The starting design is an 88-residue minibinder of four helices, set against the 5'-deoxynucleotidase VV1113. All structures here are computer models, and every effect on binding is predicted from them rather than measured.

Target sequence: MQESHFFAHLARMKLIQRWPLMRSVSSENVSEHSLQVAFVAHALALIKNKKFGGHINAERVAVLAMYHDSSEVLTGDLPTPVKYYNPEIAKEYKKIEAAAEQKLLSMLPEEFQEDFRPFVISQQTSEEEAQIVKQADSICAYLKCLEELSAGNHEFALAKKRLDITLAERKTPEMDYFLNTFAPSFELSLDEIS

Starting design: MSREYRILLRVFDLFFEFAARRFGRLSSRLYDLVREYAIRQRARLRAAYLAGLSDEELYEVVSRILKEFGFGDEELVEFDVQVARLRR

The two are predicted to dock like this:
Amino acid sequence: MQESHFFAHLARMKLIQRWPLMRSVSSENVSEHSLQVAFVAHALALIKNKKFGGHINAERVAVLAMYHDSSEVLTGDLPTPVKYYNPEIAKEYKKIEAAAEQKLLSMLPEEFQEDFRPFVISQQTSEEEAQIVKQADSICAYLKCLEELSAGNHEFALAKKRLDITLAERKTPEMDYFLNTFAPSFELSLDEIS
Amino acid sequence: MSREYRILLRVFDLFFEFAARRFGRLSSRLYDLVREYAIRQRARLRAAYLAGLSDEELYEVVSRILKEFGFGDEELVEFDVQVARLRR
């Protein structure tokens, strides 16, 4: 029987602070972010299936979201280079990212590696599933803006306007349904939603 | 220089200094590549300013530069907030 360090490494996601350039934003670590993205991604998949003819495995998408930033425990929090505009940076980073993902996967006992591979190796994610996780990421950023604005942090006003446009440009029926149904509550206090 | 251009340039430099430092922890080659990229984009921003683009147009130029590099929605929110703070 062989010991594994996989979950000890994964647990370090809670040590990575998000939004490192902002000073007055409530702190959020990568573990918290990943869970919020999982909640939203799960809901988007269910909405798509129930109301808009989708056939998404909603639980699988939630698990994809849980792991989508897991390699950051080895690489740190980095923007993802866009190959078209910076091919040399993107090429070099992709080698490092792939090596980090494979290293993390290899920490698991051999008999479980194939079960975890689809969630730890980002290249394995289907385009449709990746899009739902990416939409959930954008929605989480938008919900954060709503929370900060409702708390009186007016510095988020332009960010909200940007995300209104971005979300409208990427609009899907399930995203629209989620935003119309659930987002307004984020402008309210706890007492108002109680 | 206009006040808006100074603010945009300061936040631009903050973002690319952050990126260069973080990629540089992975390799010195990545540090150099990010620094070279940032220098070219800084020149693009300066050219837009000298061409007489409005404050709103310059804001969009910076936003586009950040997107093209690979900053996502969350980093663009961070950009907007940093600019708003410096405008105060």
């Amino acid at each position: 029987m062989q010991e594994s360090h996989f979950f000890a490494h994964l647990a370090r996601m809670k040590l990575i602070q998000r939004w490192p350039l902002m000073r007055s934003v409530s702190s959020e670590n990568v573990s918290e972010h990943s869970l919020q993205v999982a909640f939203v991604a799960h809901a988007l998949a269910l909405i798509k299936n129930k109301k808009f003819g989708g056939h998404i495995n909603a639980e699988r998408v939630a698990v994809l979201a849980m792991y989508h930033d897991s390699s950051e425990v080895l690489t740190g929090d980095l923007p993802t280079p866009v190959k078209y505009y910076n091919p040399e940076i993107a090429k070099e980073y992709k080698k490092i990212e792939a090596a980090a993902e494979q290293k993390l996967l290899s920490m698991l006992p051999e008999e479980f590696q194939e079960d975890f591979r689809p969630f730890v190796i980002s290249q394995q994610t289907s385009e449709e599933e990746a899009q739902i996780v990416k939409q959930a990421d954008s929605i989480c950023a938008y919900l954060k803006c709503l929370e900060e604005l409702s708390a009186g942090n007016h510095e988020f006003a332009l960010a909200k306007k940007r995300l209104d446009i971005t979300l409208a440009e990427r609009k899907t029926p399930e995203m629209d349904y989620f935003l119309n149904t659930f987002a307004p509550s984020f402008e309210l206090s706890l007492d108002e939603i109680s | 220089m206009s006040r808006e251009y100074r603010i945009l340039l300061r936040v631009f430099d903050l973002f690319f200094e952050f990126a260069a430092r973080r990629f540089g922890r992975l390799s010195s080659r990545l540090y150099d590549l990010v620094r070279e990229y940032a220098i070219r984009q800084r020149a693009r921003l300066r050219a837009a300013y000298l061409a007489g683009l409005s404050d709103e147009e310059l804001y969009e130029v910076v936003s586009r530069i950040l997107k093209e590099f690979g900053f996502g929605d969350e980093e663009l929110v961070e950009f907007d907030v940093q600019v708003a703070r410096l405008r105060r």

The binder's helix 4 lies between the target loop around W19 and a helical surface bearing E155 and R162. Helix 1 and the end of helix 3 meet the target loop around P79, while helix 2 crosses target I89. Each candidate is compared with the parent sequence, the best design so far, and its substitutions are kept only if it improves on that parent.

## Candidate 1

Y to L at position 37 alters a contact with target N86 and I89; V to I at position 77 enlarges a residue touching target C145, F156, A159 and L163. The pair is predicted to be neutral. Leucine keeps both partners, while isoleucine trades C145 and F156 for target W19, M22 and R162, perhaps an even exchange.

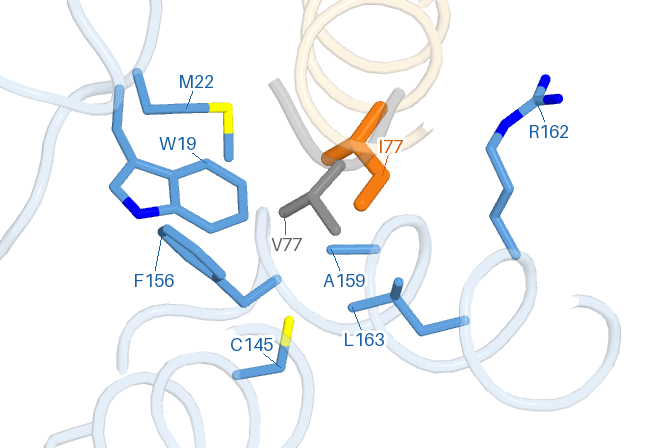
V to I at position 77 (old side chain gray, new orange), with target W19, C145 and F156 in blue. Here and below, any dashes link polar atoms that lie close in one sampled model; the discussion ignores those that don't recur across predictions.

## Candidate 2

G to W at position 70 replaces a glycine whose backbone hydrogen-bonds to target T80, and L to H at position 76 a leucine against target R162. Predicted binding is essentially unchanged. Both contacts disappear, but tryptophan meets target P79 and binder Y59 and E60 engage R162, possibly compensating.

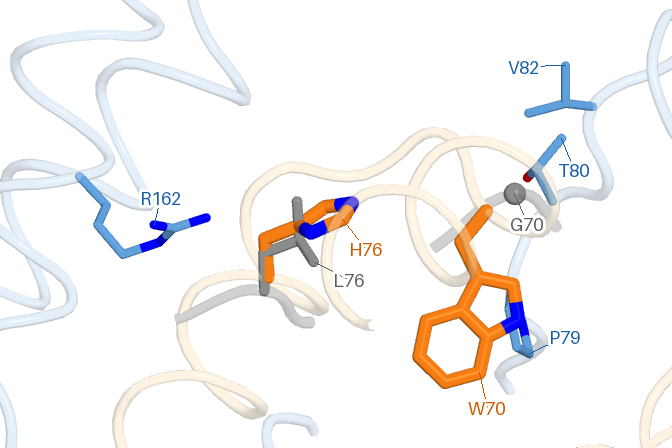
G to W at position 70 and L to H at position 76, with target P79, T80 and R162.

## Candidate 3

F to W at position 18, beside target P20 and L21, accompanies R to Q at position 88, a salt-bridge partner of target E155. The predicted effect is neutral. Tryptophan exchanges L21 for target P79 and glutamine makes no lasting contact, suggesting that the terminal salt bridge is dispensable.

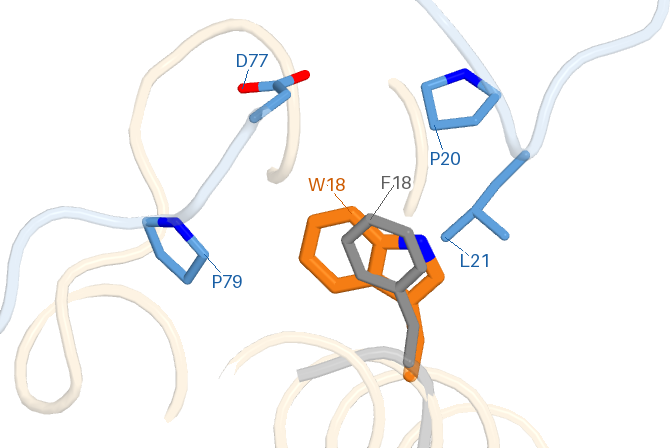
F to W at position 18, with target P20, L21 and P79.

## Candidate 4

L to Y at position 26 changes a residue nestled among target T75, L78, Y93 and I96; G to T at position 70 changes target T80's backbone partner. Together they are predicted to weaken binding. Tyrosine hydrogen-bonds to the target backbone but leaves Y93 and I96, and threonine takes over target P79 from binder F69 and F71. Lost nonpolar contact may outweigh the new bonds.

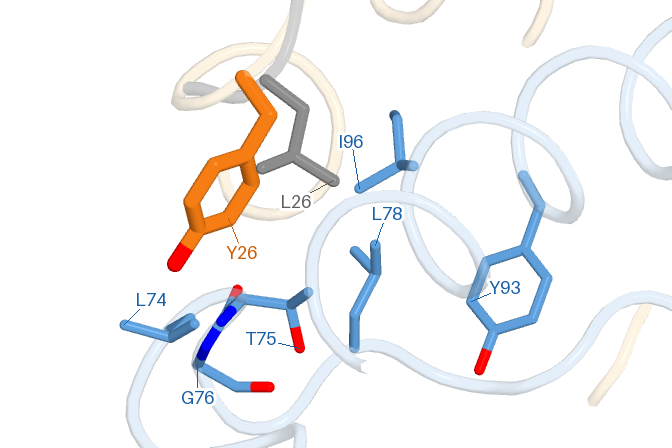
L to Y at position 26, with target T75, G76, Y93 and I96.

## Candidate 5

F to M at position 15, which has no stable target contact, joins E to A at position 78, against target W19 and M22. The combination is predicted to be neutral. Methionine stays disengaged and alanine retains only M22, so the glutamate's charge seems unnecessary.

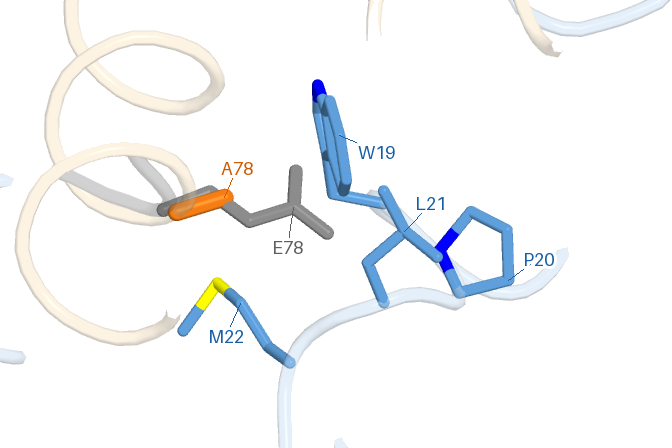
E to A at position 78, with target W19 and M22.

## Candidate 6

L to I at position 14 and L to H at position 30 replace leucines touching, respectively, target L21 and target I89 and E92. This is predicted to be deleterious. Isoleucine only grazes L21 and the more polar histidine loses I89, probably thinning the hydrophobic interface.

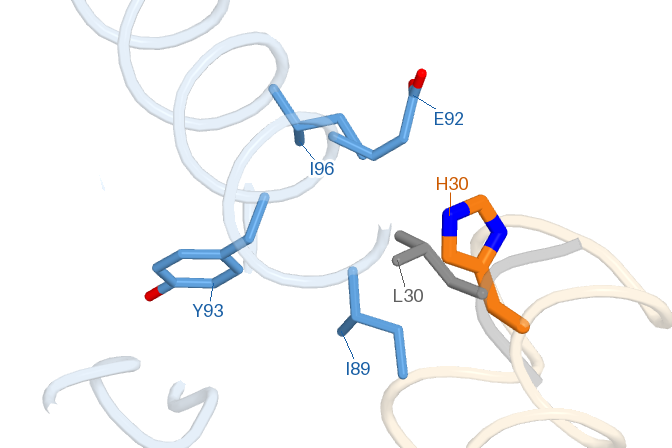
L to H at position 30, with target I89 and E92.

## Candidate 7

F to Y at position 69 modifies a residue that rests on target P79 and makes backbone hydrogen bonds to target V82 and N86. F to W at position 79 enlarges one scarcely reaching target R162. Binding is predicted to weaken. The N86 bond and binder G70's bond to target T80 disappear, perhaps because the neighbouring backbone shifts; tryptophan finds no steady partner.

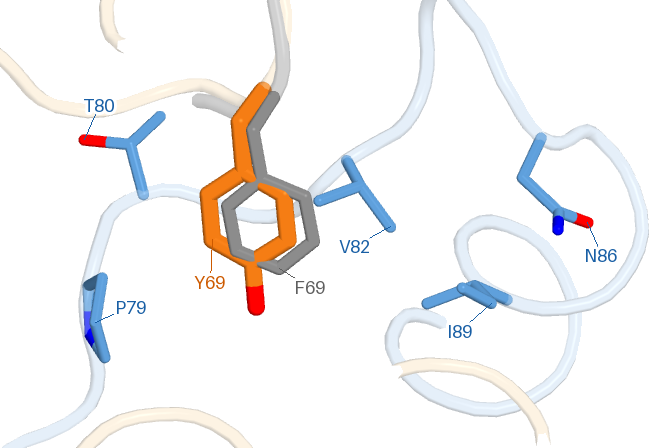
F to Y at position 69, with target P79, V82 and N86.

## Candidate 8

L to F at position 33, against target E88 and I89, comes with R to N at position 85, which bonds to target S24 and E155. The prediction is deleterious. Phenylalanine swaps E88 for target Y85, while asparagine still touches E155 but forms neither bond. The lost charge pairing plausibly contributes.

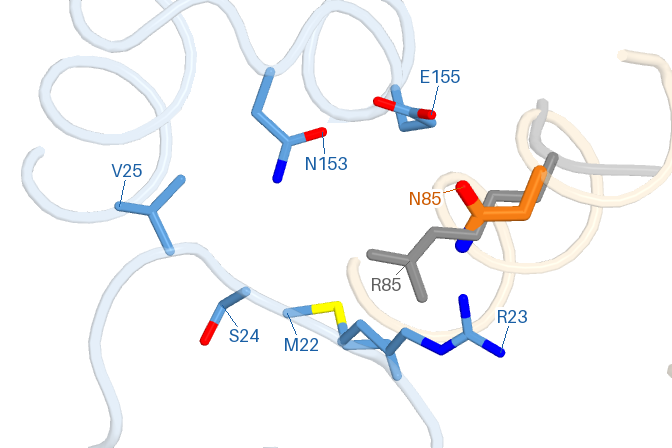
R to N at position 85, with target S24 and E155.

## Candidate 9

F to L at position 23 removes a ring contacting target L78, P79, P81 and Y93; F to K at position 69 removes another on P79. These substitutions are predicted to weaken binding. Leucine keeps only Y93 and lysine hardly reaches the target, suggesting that this proline-containing loop favors aromatic cover.

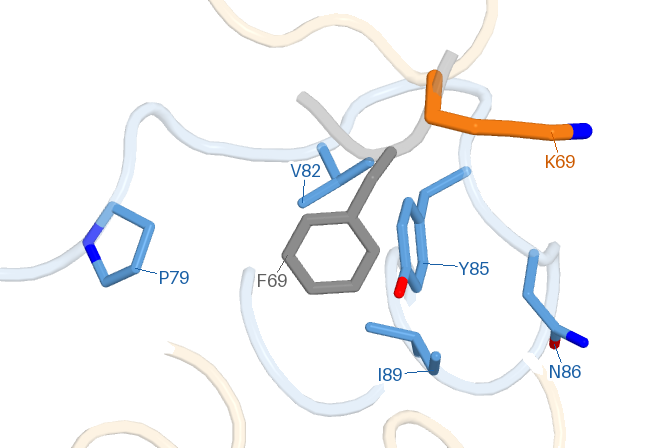
F to K at position 69, with target P79, V82 and Y85.

## Candidate 10

F to M at position 15, a site without steady contact, now accompanies R to Y at position 29, salt-bridged to target E92. The pair is predicted to be beneficial and enters the parent sequence. Methionine reaches target L21, while tyrosine lies along E92 and hydrogen-bonds to target E88. Candidate 5 hints that tyrosine matters more, but neither substitution is tested alone.

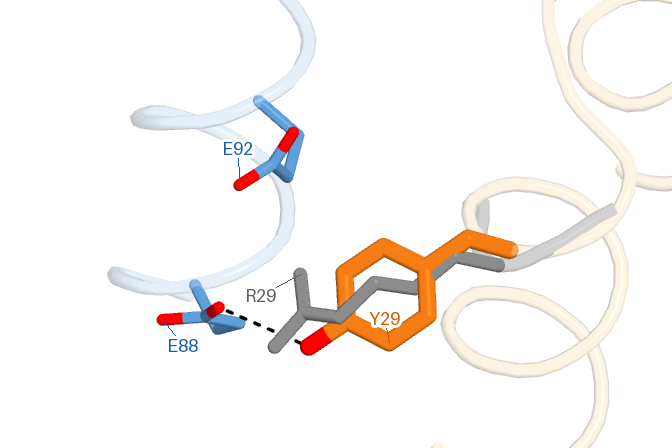
R to Y at position 29, with target E88 and E92.

## Candidate 11

L to V at position 33 and Y to F at position 37 trim residues that share target I89 and touch target E88 and N86, respectively. The predicted effect is strongly deleterious. Valine keeps only I89, and phenylalanine merely brushes N86. Leucine at 37 is tolerated in candidate 1, so the missing hydroxyl alone is an unlikely explanation.

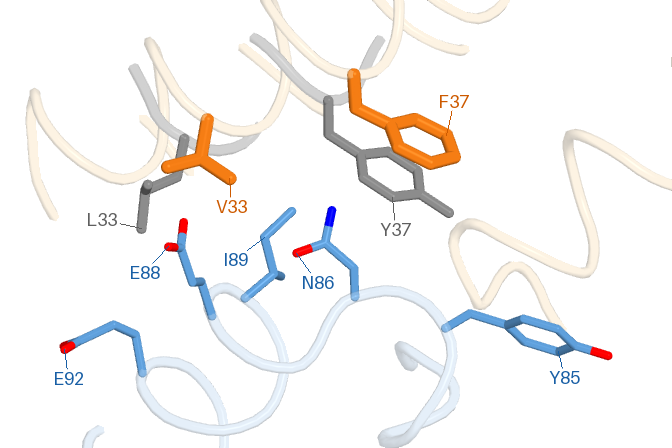
L to V at position 33 and Y to F at position 37, with target N86, E88 and I89.

## Candidate 12

L to H at position 30, against target I89 and E92, is combined with R to N at position 85, bonded to target R23 and E155. Binding is predicted to weaken greatly. The binder cannot be placed reliably, so contacts offer no explanation, though both substitutions also occur in earlier deleterious pairs.

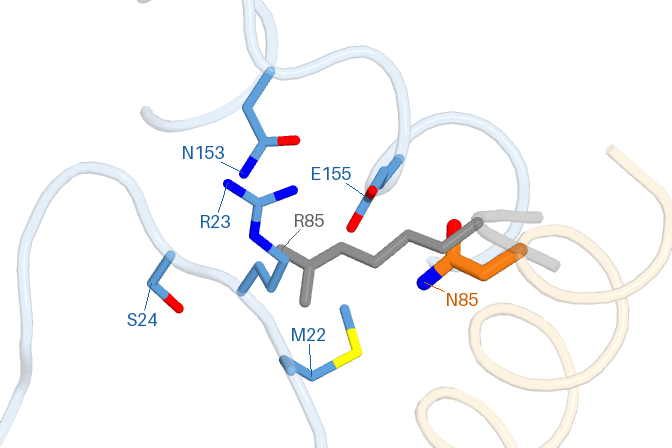
R to N at position 85, with target R23 and E155.

## Candidate 13

G to V at position 70 adds a side chain where glycine skims target P79 through V82; V to L at position 81 enlarges one against target E155 and F156. This is predicted to be highly deleterious. Leucine keeps both partners, while valine settles onto the loop and binder F69 loses P79. Crowding at either site could be responsible.

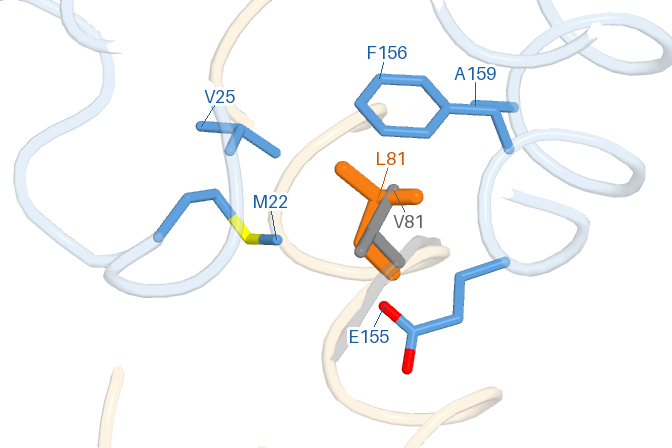
V to L at position 81, with target E155 and F156.

## Candidate 14

L to S at position 26 shrinks the residue among target T75, L78, Y93 and I96; F to S at position 69 shrinks the one on target P79. Predicted binding weakens sharply. Binder S26 holds only a hydrogen bond to T75's backbone, and S69 makes glancing contacts. Serine is probably too small and polar for these surfaces.

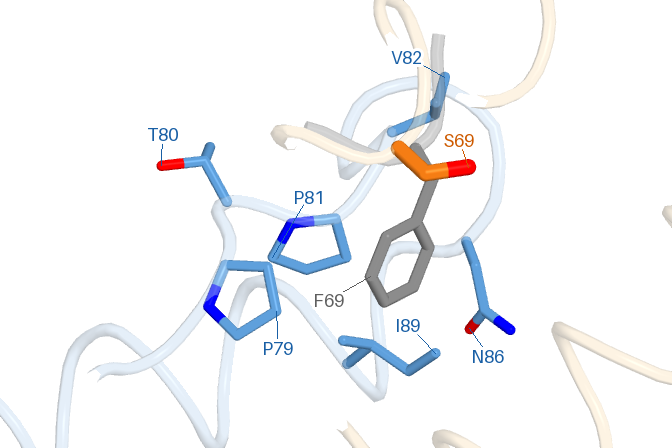
F to S at position 69, with target P79, V82 and N86.

## Candidate 15

R to L at position 22 replaces a hydrogen-bond donor to target D77's backbone; D to K at position 80 reverses a charge paired with target R162. The result is predicted to be severely deleterious. No dependable binding arrangement emerges, so repulsion between lysine and R162 remains conjecture.

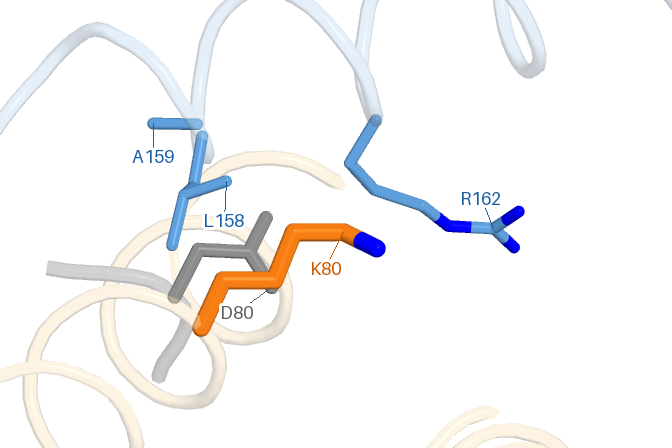
D to K at position 80, with target L158, A159 and R162.

## Candidate 16

E to I at position 75 and E to I at position 78 replace glutamates that touch target W19, the first near target D77, the second against target M22. They are predicted to weaken binding markedly. Binder I75 loses W19 and binder M15 loses target L21, yet I78 gains target P20 and a like-charge pairing is gone. The contacts do not readily explain so large a loss.

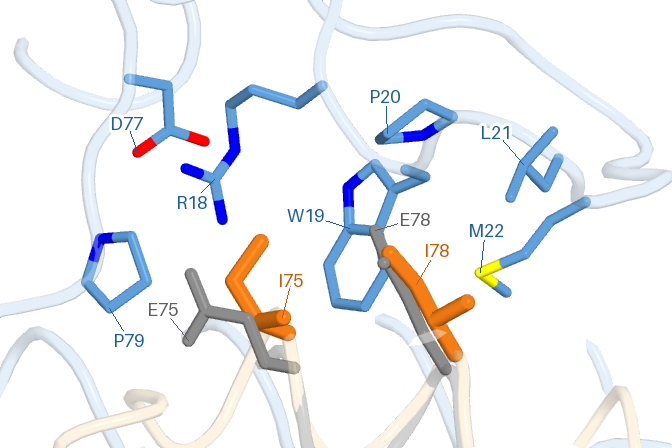
E to I at positions 75 and 78, with target W19, P20, M22 and D77.

## Candidate 17

F to Y at position 18, against target W19 and L21, joins E to S at position 74, salt-bridged to target R18 but near target E28. The pair is predicted to strengthen binding and is kept. Tyrosine touches target P20 and L21, serine hydrogen-bonds to R18 and touches W19, and binder Y59 and V83 reach target L158. Relief of repulsion from E28 may contribute.

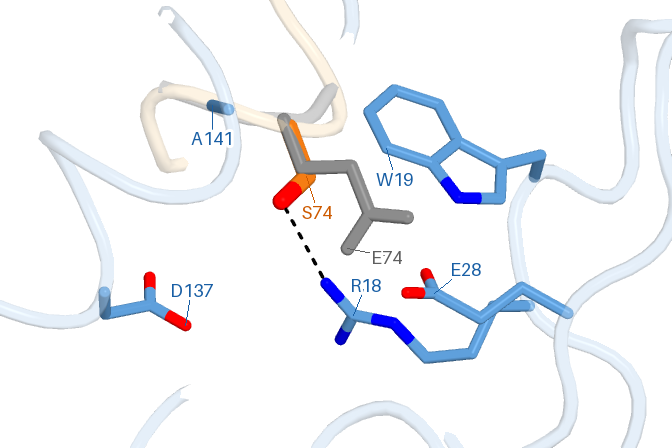
E to S at position 74, with target R18, W19 and E28.

## The resulting design

Candidate 17 is the best overall: MSREYRILLRVFDLMFEYAARRFGRLSSYLYDLVREYAIRQRARLRAAYLAGLSDEELYEVVSRILKEFGFGDSELVEFDVQVARLRR

It carries M15, Y18, Y29 and S74, has a confidently modelled interface, and is predicted to bind far better than the starting design.

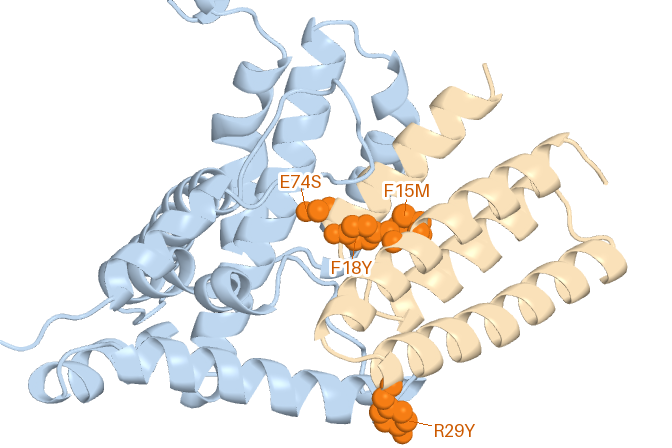
The final complex, with the target pale blue, the binder pale orange and the substituted side chains as orange spheres.

## What the target wants

The predictions favor nonpolar cover for the target loop around P79 and the adjoining helix: phenylalanine at binder positions 23 and 69, and leucine at 26, 30 and 33. On helix 4 they favor compact hydrophobic residues at 77 and 81, an acid at 80 facing target R162, and arginine at 85 facing target E155. The predicted gains come in pairs, binder M15 with Y29 and Y18 with S74, each introducing uncharged hydroxyl-bearing side chains in place of a salt-bridging residue or a plain ring.

Because substitutions come two at a time, individual blame is uncertain. Still, the predictions argue against polar residues at binder positions 26, 30 and 69, shortening 33, branching at 70, isoleucines at both 75 and 78, and giving up the complementary charges at 80 and 85.